# Reading a nanobody's interface with YoeB

The target is the endoribonuclease YoeB from Lactobacillaceae, and the binder is a 124-residue nanobody. The binding effects described here come from computed structures, and none has been measured.

Target sequence: MNKEFTINGWKDYIWYEENSKKDLKRVNKLIKSISRTPYEGLGKPEPLHGDFSGYWSRRVNEKDRIVYKAINNKIIILACRTHYE

Starting nanobody: QVQLVESGGGLVQAGGSLKVSCAASGRKVDRYNMAWFRQAPGKEREFVSGINVFGRIYYADSVKGRFTISRDNTKNTVSLQMDSLKPEDTAVYYCAATRDILASIRNLGDYKYWGQGTQVTVSS

Predicted starting complex, target first:
């Protein structure tokens, strides 16, 4: 599947490159898993609800998730970091 | 870490218009879910309008079609254009922000950063 990052998703991805190589490596594994099996596999896939209905998440670490949508044979990555406590 | 300062409040006659603005410093507004809440004397603070990190816009039913939220990333502000004002719109208007981008935009308890508020008074 083709992979598309939104502006926010790409900012998050670059943040990991600059701040946490460990989490970047995990993010890369998760994106590969999403591309093969969008609704099952690595990172405890969960459907999102409410304002994010139609999107799914995979866990990167204790607080952050990848938020994505699989549509028209591509993966749209909306975010890779979801908390900034 | 982000600081929010509201401005633009005042006294206006019913049917009039007013624009309130929220200036942010320390961080860029497009990194936050941003919202306006309001509180009338003796009442609970209530959601008015919001814009999330992804640009989706939300309104309370009571203000739909009368209020317009906008975000200006160059000026680092979020503004609320309020048209067709009614006496029941009288309140202190608060700007709020959160970086929890999966939080509900409408939920007051999920916002960590708040301005001091600006008074809007609509006379009949």
């Amino acid at each position: 599947m083709n992979k598309e990052f939104t502006i926010n998703g790409w900012k998050d991805y670059i943040w990991y490159e600059e701040n946490s190589k460990k989490d970047l490596k995990r993010v890369n594994k998760l994106i590969k898993s999403i591309s093969r099996t969008p609704y099952e596999g690595l990172g405890k896939p969960e459907p999102l609800h409410g304002d994010f209905s139609g999107y799914w998440s995979r866990r990167v670490n204790e607080k952050d998730r990848i938020v994505y949508k699989a549509i028209n044979n591509k993966i749209i990555i909306l975010a890779c970091r979801t908390h900034y406590e | 870490q982000v600081q929010l300062v509201e401005s633009g409040g005042g006294l206006v006659q019913a049917g009039g218009s007013l624009k309130v603005s929220c200036a942010a410093s320390g961080r860029k507004v497009d990194r936050y879910n941003m919202a306006w809440f309001r509180q009338a004397p003796g009442k609970e603070r209530e959601f008015v309008s919001g814009i999330n990190v992804f640009g989706r816009i939300y309104y309370a039913d009571s203000v739909k079609g009368r209020f317009t939220i906008s975000r200006d990333n160059t000026k680092n502000t979020v503004s609320l254009q309020m048209d067709s004002l009614k006496p029941e719109d009288t309140a202190v208007y608060y700007c709020a922000a959160t970086r929890d981008i999966l939080a509900s935009i409408r939920n007051l308890g999920d916002y960590k950063y708040w301005g001091q508020g600006t008074q809007v008074t609509v006379s009949s």

Numbering runs sequentially along each chain, without an antibody scheme. All substitutions are in the binder, and target residues are labelled as such.

In the starting design, D30 in CDR1 forms a salt bridge with target K11. In CDR2, F54 rests against target N8, F52 and L78, while R56 and Y58 hydrogen-bond to target D51. CDR3 residues 99 to 102 follow the target's T82–Y84 loop, with L102 also reaching target F52 and V67.

Each mutant is built from and compared with the reference, the best design so far.

## 1. F54P and R56I

In CDR2, F54 contacts target N8, F52 and L78, and R56 hydrogen-bonds to the backbone of target D51. What do proline and isoleucine do here?

Prediction: The mutant underperforms in silico and has no reliable pose. Losing the aromatic ring, losing the hydrogen bond or stiffening the loop could each contribute.

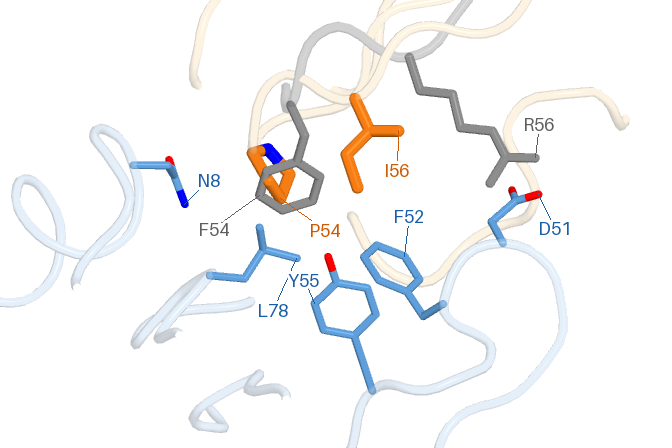
F54P and R56I near target N8, D51, F52, Y55 and L78, with old side chains gray, new ones orange and target residues blue. In every panel, a dashed line is a polar contact in that particular model; the text follows the consensus of the predictions, so the two can differ.

## 2. R31E and R99L

R31 in CDR1 grazes target K11, and R99 in CDR3 lies against target Y84. What follows from replacing both arginines?

Prediction: Predicted binding is greatly reduced, and the complex cannot be placed with confidence. The charge reversal and the leucine are not tested separately, so the cause stays open.

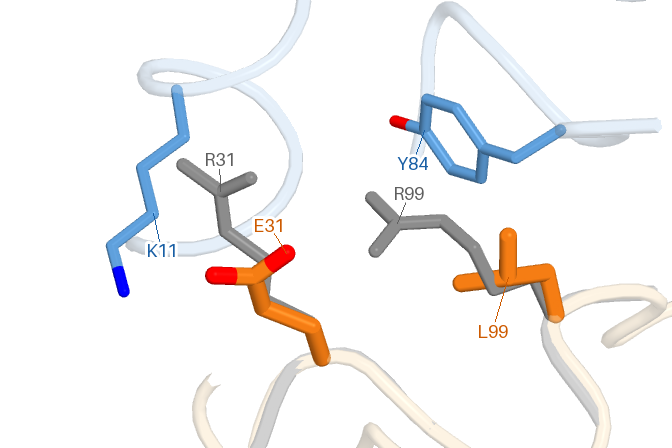
R31E and R99L near target K11 and Y84, with the mutant laid onto the earlier pose.

## 3. R99G

R99 meets target Y84 through its side chain. What happens when glycine removes that side chain?

Prediction: The mutant outperforms the reference in silico and replaces it. G99 makes a backbone-to-backbone hydrogen bond with target Y84. Glycine's small size and flexibility probably let the two chains approach.

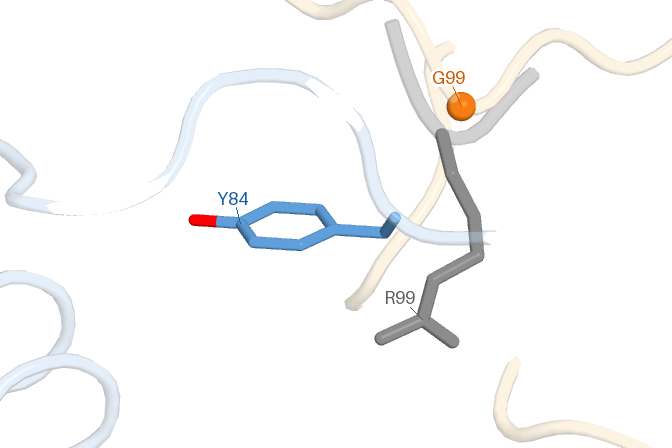
R99G beside target Y84.

## 4. Y58H and D100Y

Y58 in CDR2 touches and hydrogen-bonds to target D51, while D100 in CDR3 rests on target H83. How do histidine and tyrosine compare?

Prediction: Predicted binding is improved, and both substitutions are carried forward. H58 and Y100 keep the same partners. Tyrosine may offer target H83 a broader surface, but the contacts do not show which substitution helps.

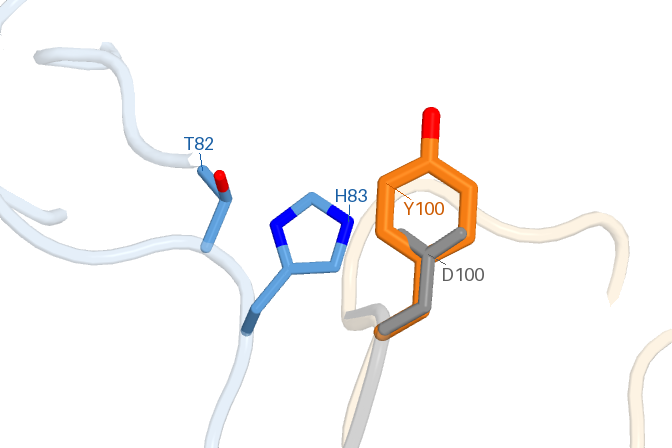
D100Y near target T82 and H83.

## 5. I101L and K112D

In CDR3, I101 pairs its backbone with target T82 and nestles against target T82 and Y84. K112 has no lasting target contact. How does this pair fare?

Prediction: It scores far below the reference, with no dependable pose. Leucine branches farther from the backbone than isoleucine and may fit differently, though the charge reversal could also disturb CDR3.

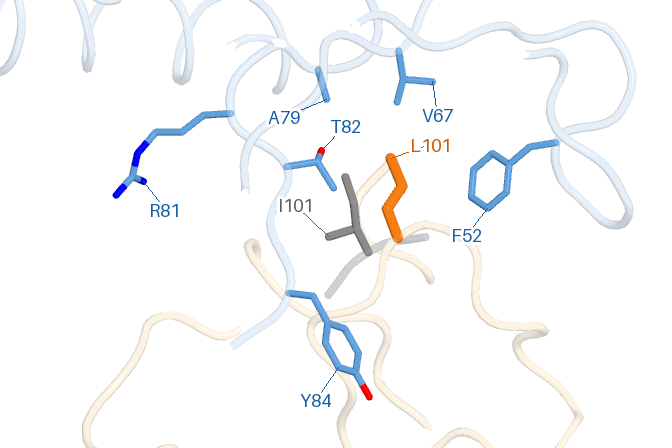
I101L among target F52, V67, A79, R81, T82 and Y84.

## 6. N52Y and R56I

Binder N52 hydrogen-bonds to target D51, and R56 now lies against that aspartate in a salt bridge. What do tyrosine and isoleucine bring to CDR2?

Prediction: Predicted binding is essentially unchanged, so the reference stays. Y52 keeps the hydrogen bond and leans on target D51 and F52, while I56 only brushes target D51 and Y55. The salt bridge appears dispensable, although opposing effects may cancel.

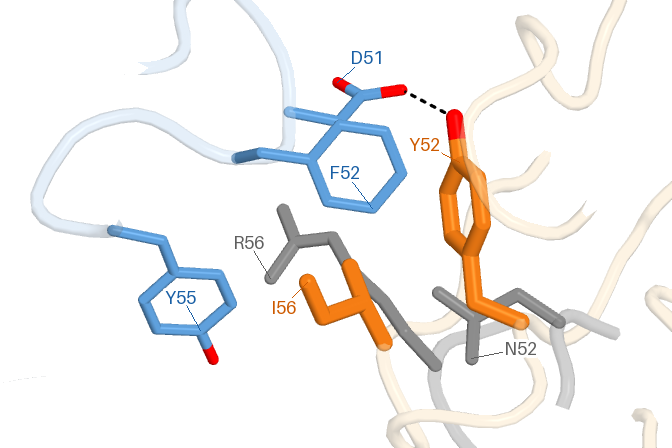
R56I and N52Y near target D51, F52 and Y55.

## 7. R27S and Y32S

In CDR1, R27 lightly touches target E85, while Y32 rests against it and hydrogen-bonds to its backbone. What if both become serine?

Prediction: The mutant underperforms badly in silico. S27 merely grazes target K11, S32 has no regular partner, and the pose shifts. Despite new contacts with target D51 and L78, G99 and I101 lose their backbone bonds to target Y84 and T82. The longer CDR1 side chains may help hold CDR3 in register.

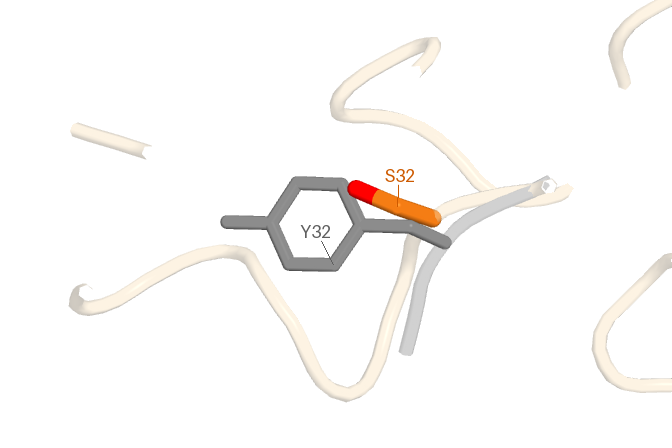
Y32S, with the old binder laid onto the new pose and no target residue close enough to draw.

## 8. F54M and R56I

F54 sits against target N8, F52 and L78, and R56 forms its salt bridge with target D51. How does CDR2 respond to methionine and isoleucine?

Prediction: This mutant scores above the reference and takes its place. M54 contacts target D51, F52, Y55 and L78, and I56 lies against target D51. Flexible methionine may follow this largely hydrophobic surface more closely than a rigid ring, though the gain belongs to the pair.

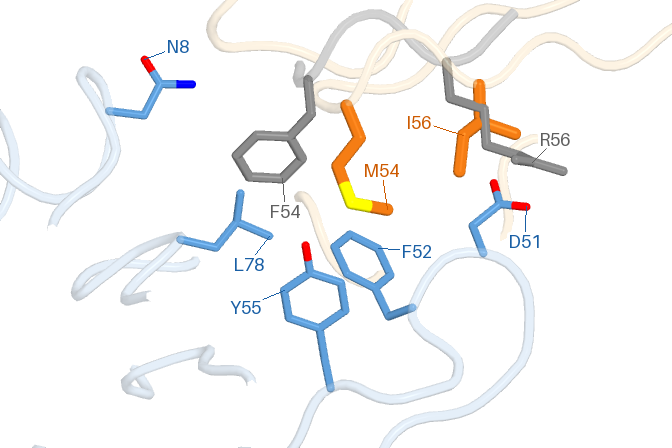
F54M and R56I near target N8, D51, F52, Y55 and L78.

## 9. H58S and I101L

H58 touches and hydrogen-bonds to target D51, while I101 holds target T82 and Y84. What is the effect of serine and leucine?

Prediction: Predicted binding is sharply reduced. S58 makes no stable contact, and N52, M54 and I56 also lose contacts with target D51. L101 keeps target T82 but leaves Y84. Both loops seem loosened, despite gains that include a salt bridge from D30 to target K11.

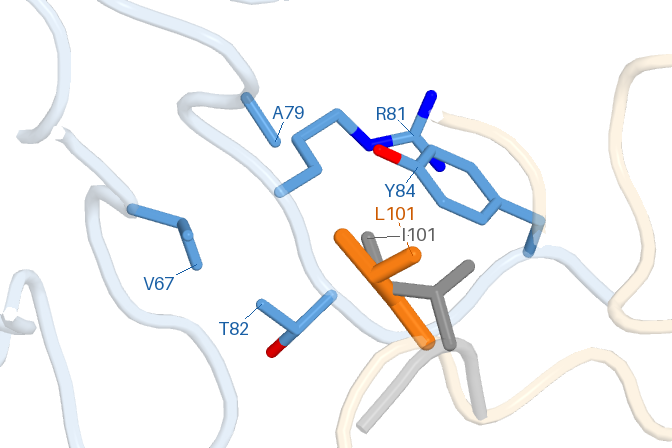
I101L near target V67, A79, R81, T82 and Y84.

## 10. N52Y and I101L

N52 hydrogen-bonds to target D51, and I101 contacts target T82 and Y84. How do tyrosine and leucine work together?

Prediction: The result falls far below the reference in silico. L101 retains isoleucine's contacts, and Y52 keeps its hydrogen bond while adding contact with target F52. However, M54 trades target D51 and Y55 for V67 and A79, and I56 leaves target D51. Tyrosine may crowd its neighbors; the contacts reveal no fault in leucine.

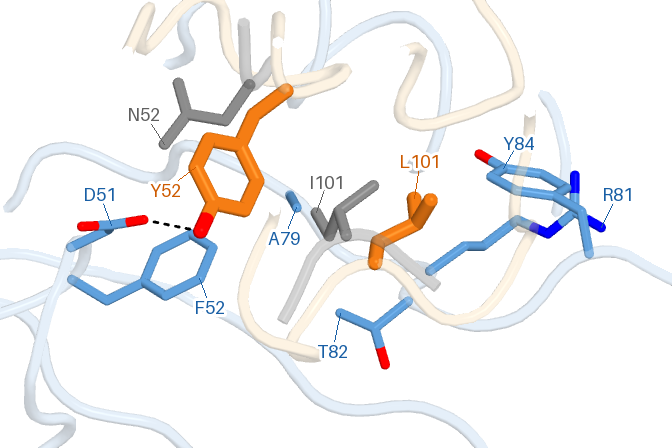
I101L and N52Y near target D51, F52, A79, R81, T82 and Y84.

## 11. N52V

The amide of N52 hydrogen-bonds to target D51. How does a nonpolar side chain of similar size compare?

Prediction: Valine scores far below asparagine. V52 touches target F52 but cannot supply the hydrogen bond. M54 loses target D51 and Y55, and Y32 loses its bond to target E85. A compact polar residue here probably helps seat the binder.

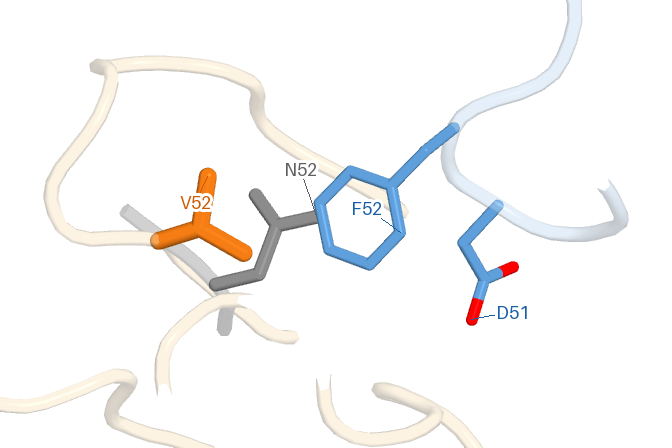
N52V beside target D51 and F52.

## 12. N52Y and M54P

N52 bonds to target D51, while M54 spans target D51, F52, Y55 and L78. What happens with tyrosine and proline?

Prediction: A large reduction in predicted binding follows. Y52 contacts target D51 and F52, but P54 retains only target L78. R27 and Y32 lose hydrogen bonds to the backbone of target E85, suggesting that reshaping CDR2 also unsettles CDR1.

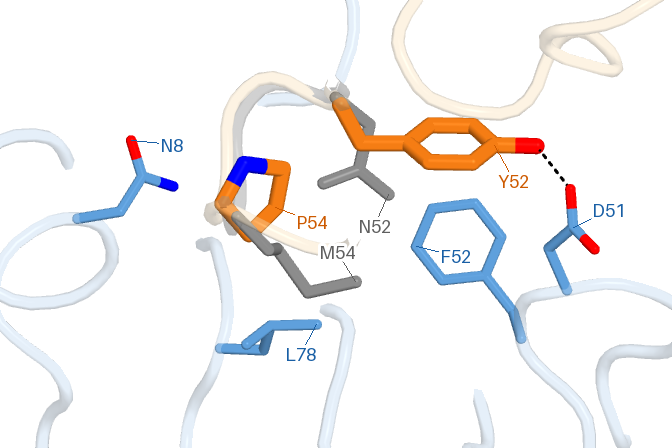
M54P and N52Y near target N8, D51, F52 and L78, with the old binder laid onto the new pose.

## 13. G99R and I101S

G99 and I101 pair with the backbones of target Y84 and T82, respectively, and I101 also rests against both. What comes of restoring arginine and introducing serine?

Prediction: In silico, the mutant underperforms by a wide margin and finds no trustworthy pose. Arginine undoes an earlier gain, and serine probably adds to the loss by removing hydrophobic surface.

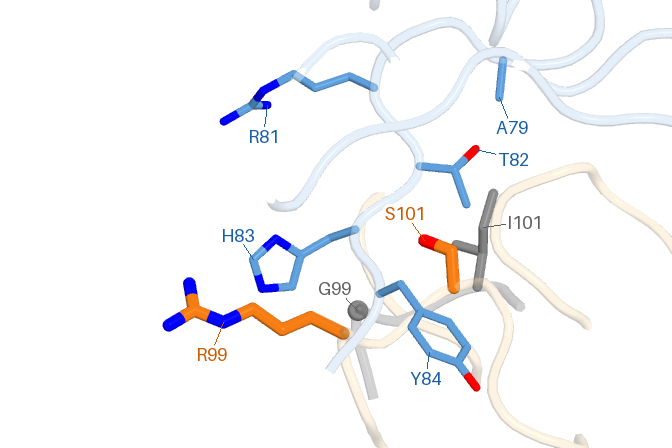
I101S and G99R near target A79, R81, T82, H83 and Y84.

## 14. M54P

M54 reaches target D51, F52, Y55 and L78. What does proline do on its own?

Prediction: It scores below methionine. P54 keeps target F52 and L78 but misses D51 and Y55, probably because its short ring covers less of the patch.

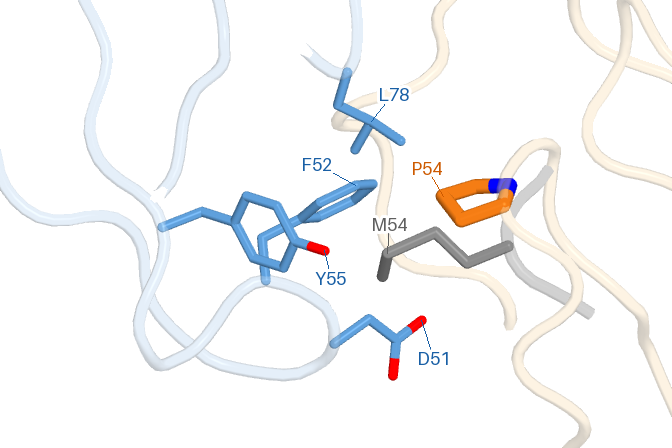
M54P near target D51, F52, Y55 and L78.

## 15. N52Y

N52 hydrogen-bonds to target D51. What does tyrosine do as the only substitution?

Prediction: Predicted binding is reduced. Y52 keeps the bond and touches target D51 and F52, but M54 loses target D51 and Y55, and I56 loses target D51. Tyrosine's bulk may matter more beside M54, since the earlier mutant with F54 and I56 matched its own reference.

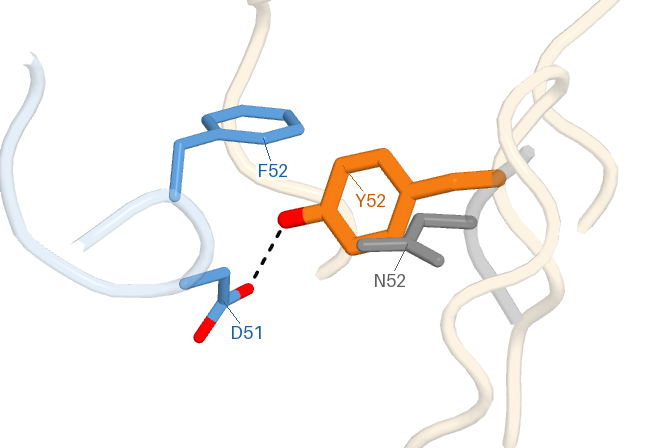
N52Y beside target D51 and F52.

## 16. Y32W and Y113K

Y32 in CDR1 hydrogen-bonds to the backbone of target E85, which Y113 in CDR3 just brushes. How do tryptophan and lysine fare?

Prediction: The pair underperforms the reference in silico. W32 only skims target Y84, and K113 finds no lasting partner. The lost hydrogen bond is a plausible cause, though neither substitution is isolated.

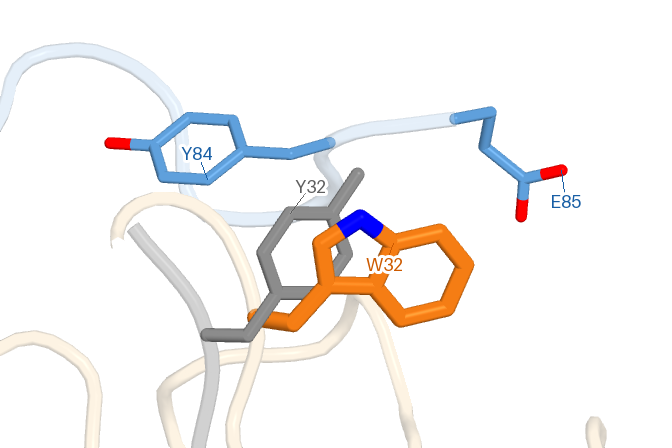
Y32W near target Y84 and E85.

## 17. M54Y and H58D

M54 covers target D51, F52, Y55 and L78, and H58 hydrogen-bonds to target D51. What do tyrosine and aspartate change?

Prediction: This mutant scores far below the reference. Y54 keeps only target F52 and L78, D58 has no steady partner, and N52 loses its bond to target D51. Repulsion between the two aspartates may compound the narrower coverage at position 54.

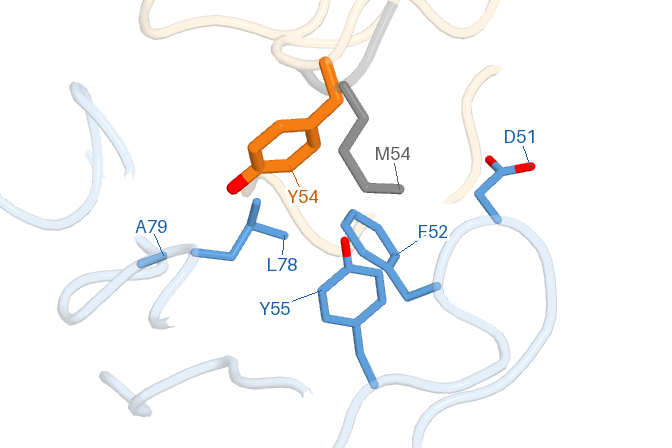
M54Y near target D51, F52, Y55, L78 and A79.

## 18. H58S

H58 lies against target D51 and hydrogen-bonds to it. What is the effect of serine alone?

Prediction: Predicted binding is reduced. Serine seems too short to reach target D51, which N52 and M54 also lose, although I105 gains contact with it. The loss is smaller than in mutant 9, suggesting that I101L carries its own cost there.

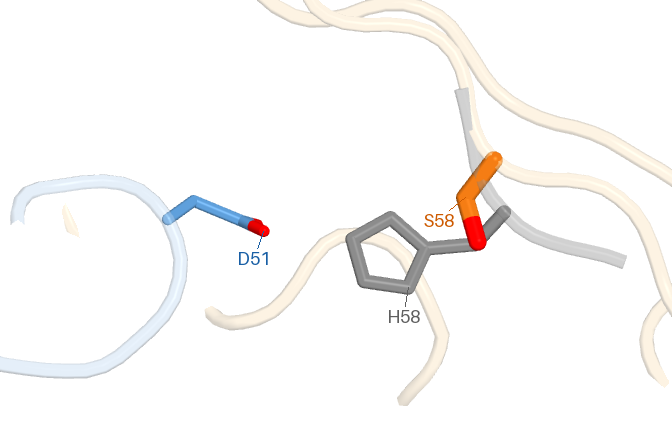
H58S near target D51.

## What the predictions favor against YoeB

The best design is mutant 8, carrying F54M, R56I, Y58H, R99G and D100Y. It far outperforms the starting design in silico, and its interface is predicted with confidence.

Final nanobody: QVQLVESGGGLVQAGGSLKVSCAASGRKVDRYNMAWFRQAPGKEREFVSGINVMGIIHYADSVKGRFTISRDNTKNTVSLQMDSLKPEDTAVYYCAATGYILASIRNLGDYKYWGQGTQVTVSS

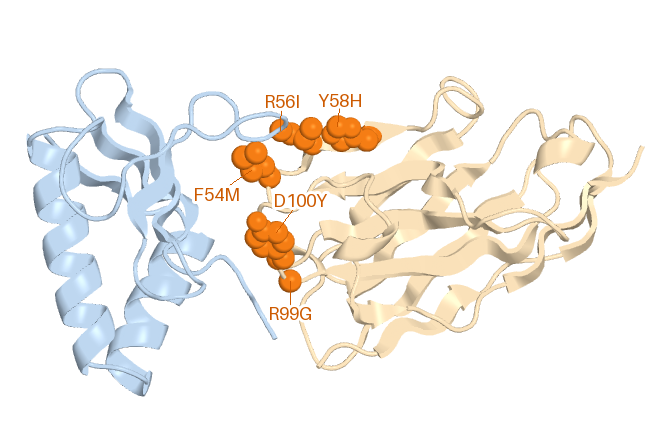
The final complex, with the target pale blue, the binder pale orange and side chains that differ from the start as orange spheres.

Along target T82–Y84, the predictions favor backbone pairing, with glycine at binder position 99 and isoleucine at 101. Y100 covers target H83, and L102, never varied, supplies hydrophobic contact with target L48, F52, V67 and T82.

Around target D51, they favor a compact hydrogen-bonding residue at 52, asparagine, and one with enough reach at 58, such as histidine. Flexible M54, introduced together with I56, spreads across target F52, Y55 and L78.

In CDR1, they favor keeping R27 and Y32, which bond to the backbone of target E85. R31 hydrogen-bonds to target N8 and forms a salt bridge with target D12, though it sits near the like charge of target R81.

The predictions disfavor valine or tyrosine at 52 beside M54, proline at 54, serine at 58 and arginine at 99. Aspartate at 58 and leucine or serine at 101 are also suspect, though seen only in combinations. An added contact is no guarantee: the salt bridge from D30 to target K11 returns in several lower-scoring mutants. The favored design holds target D51 and the T82–E85 loop together.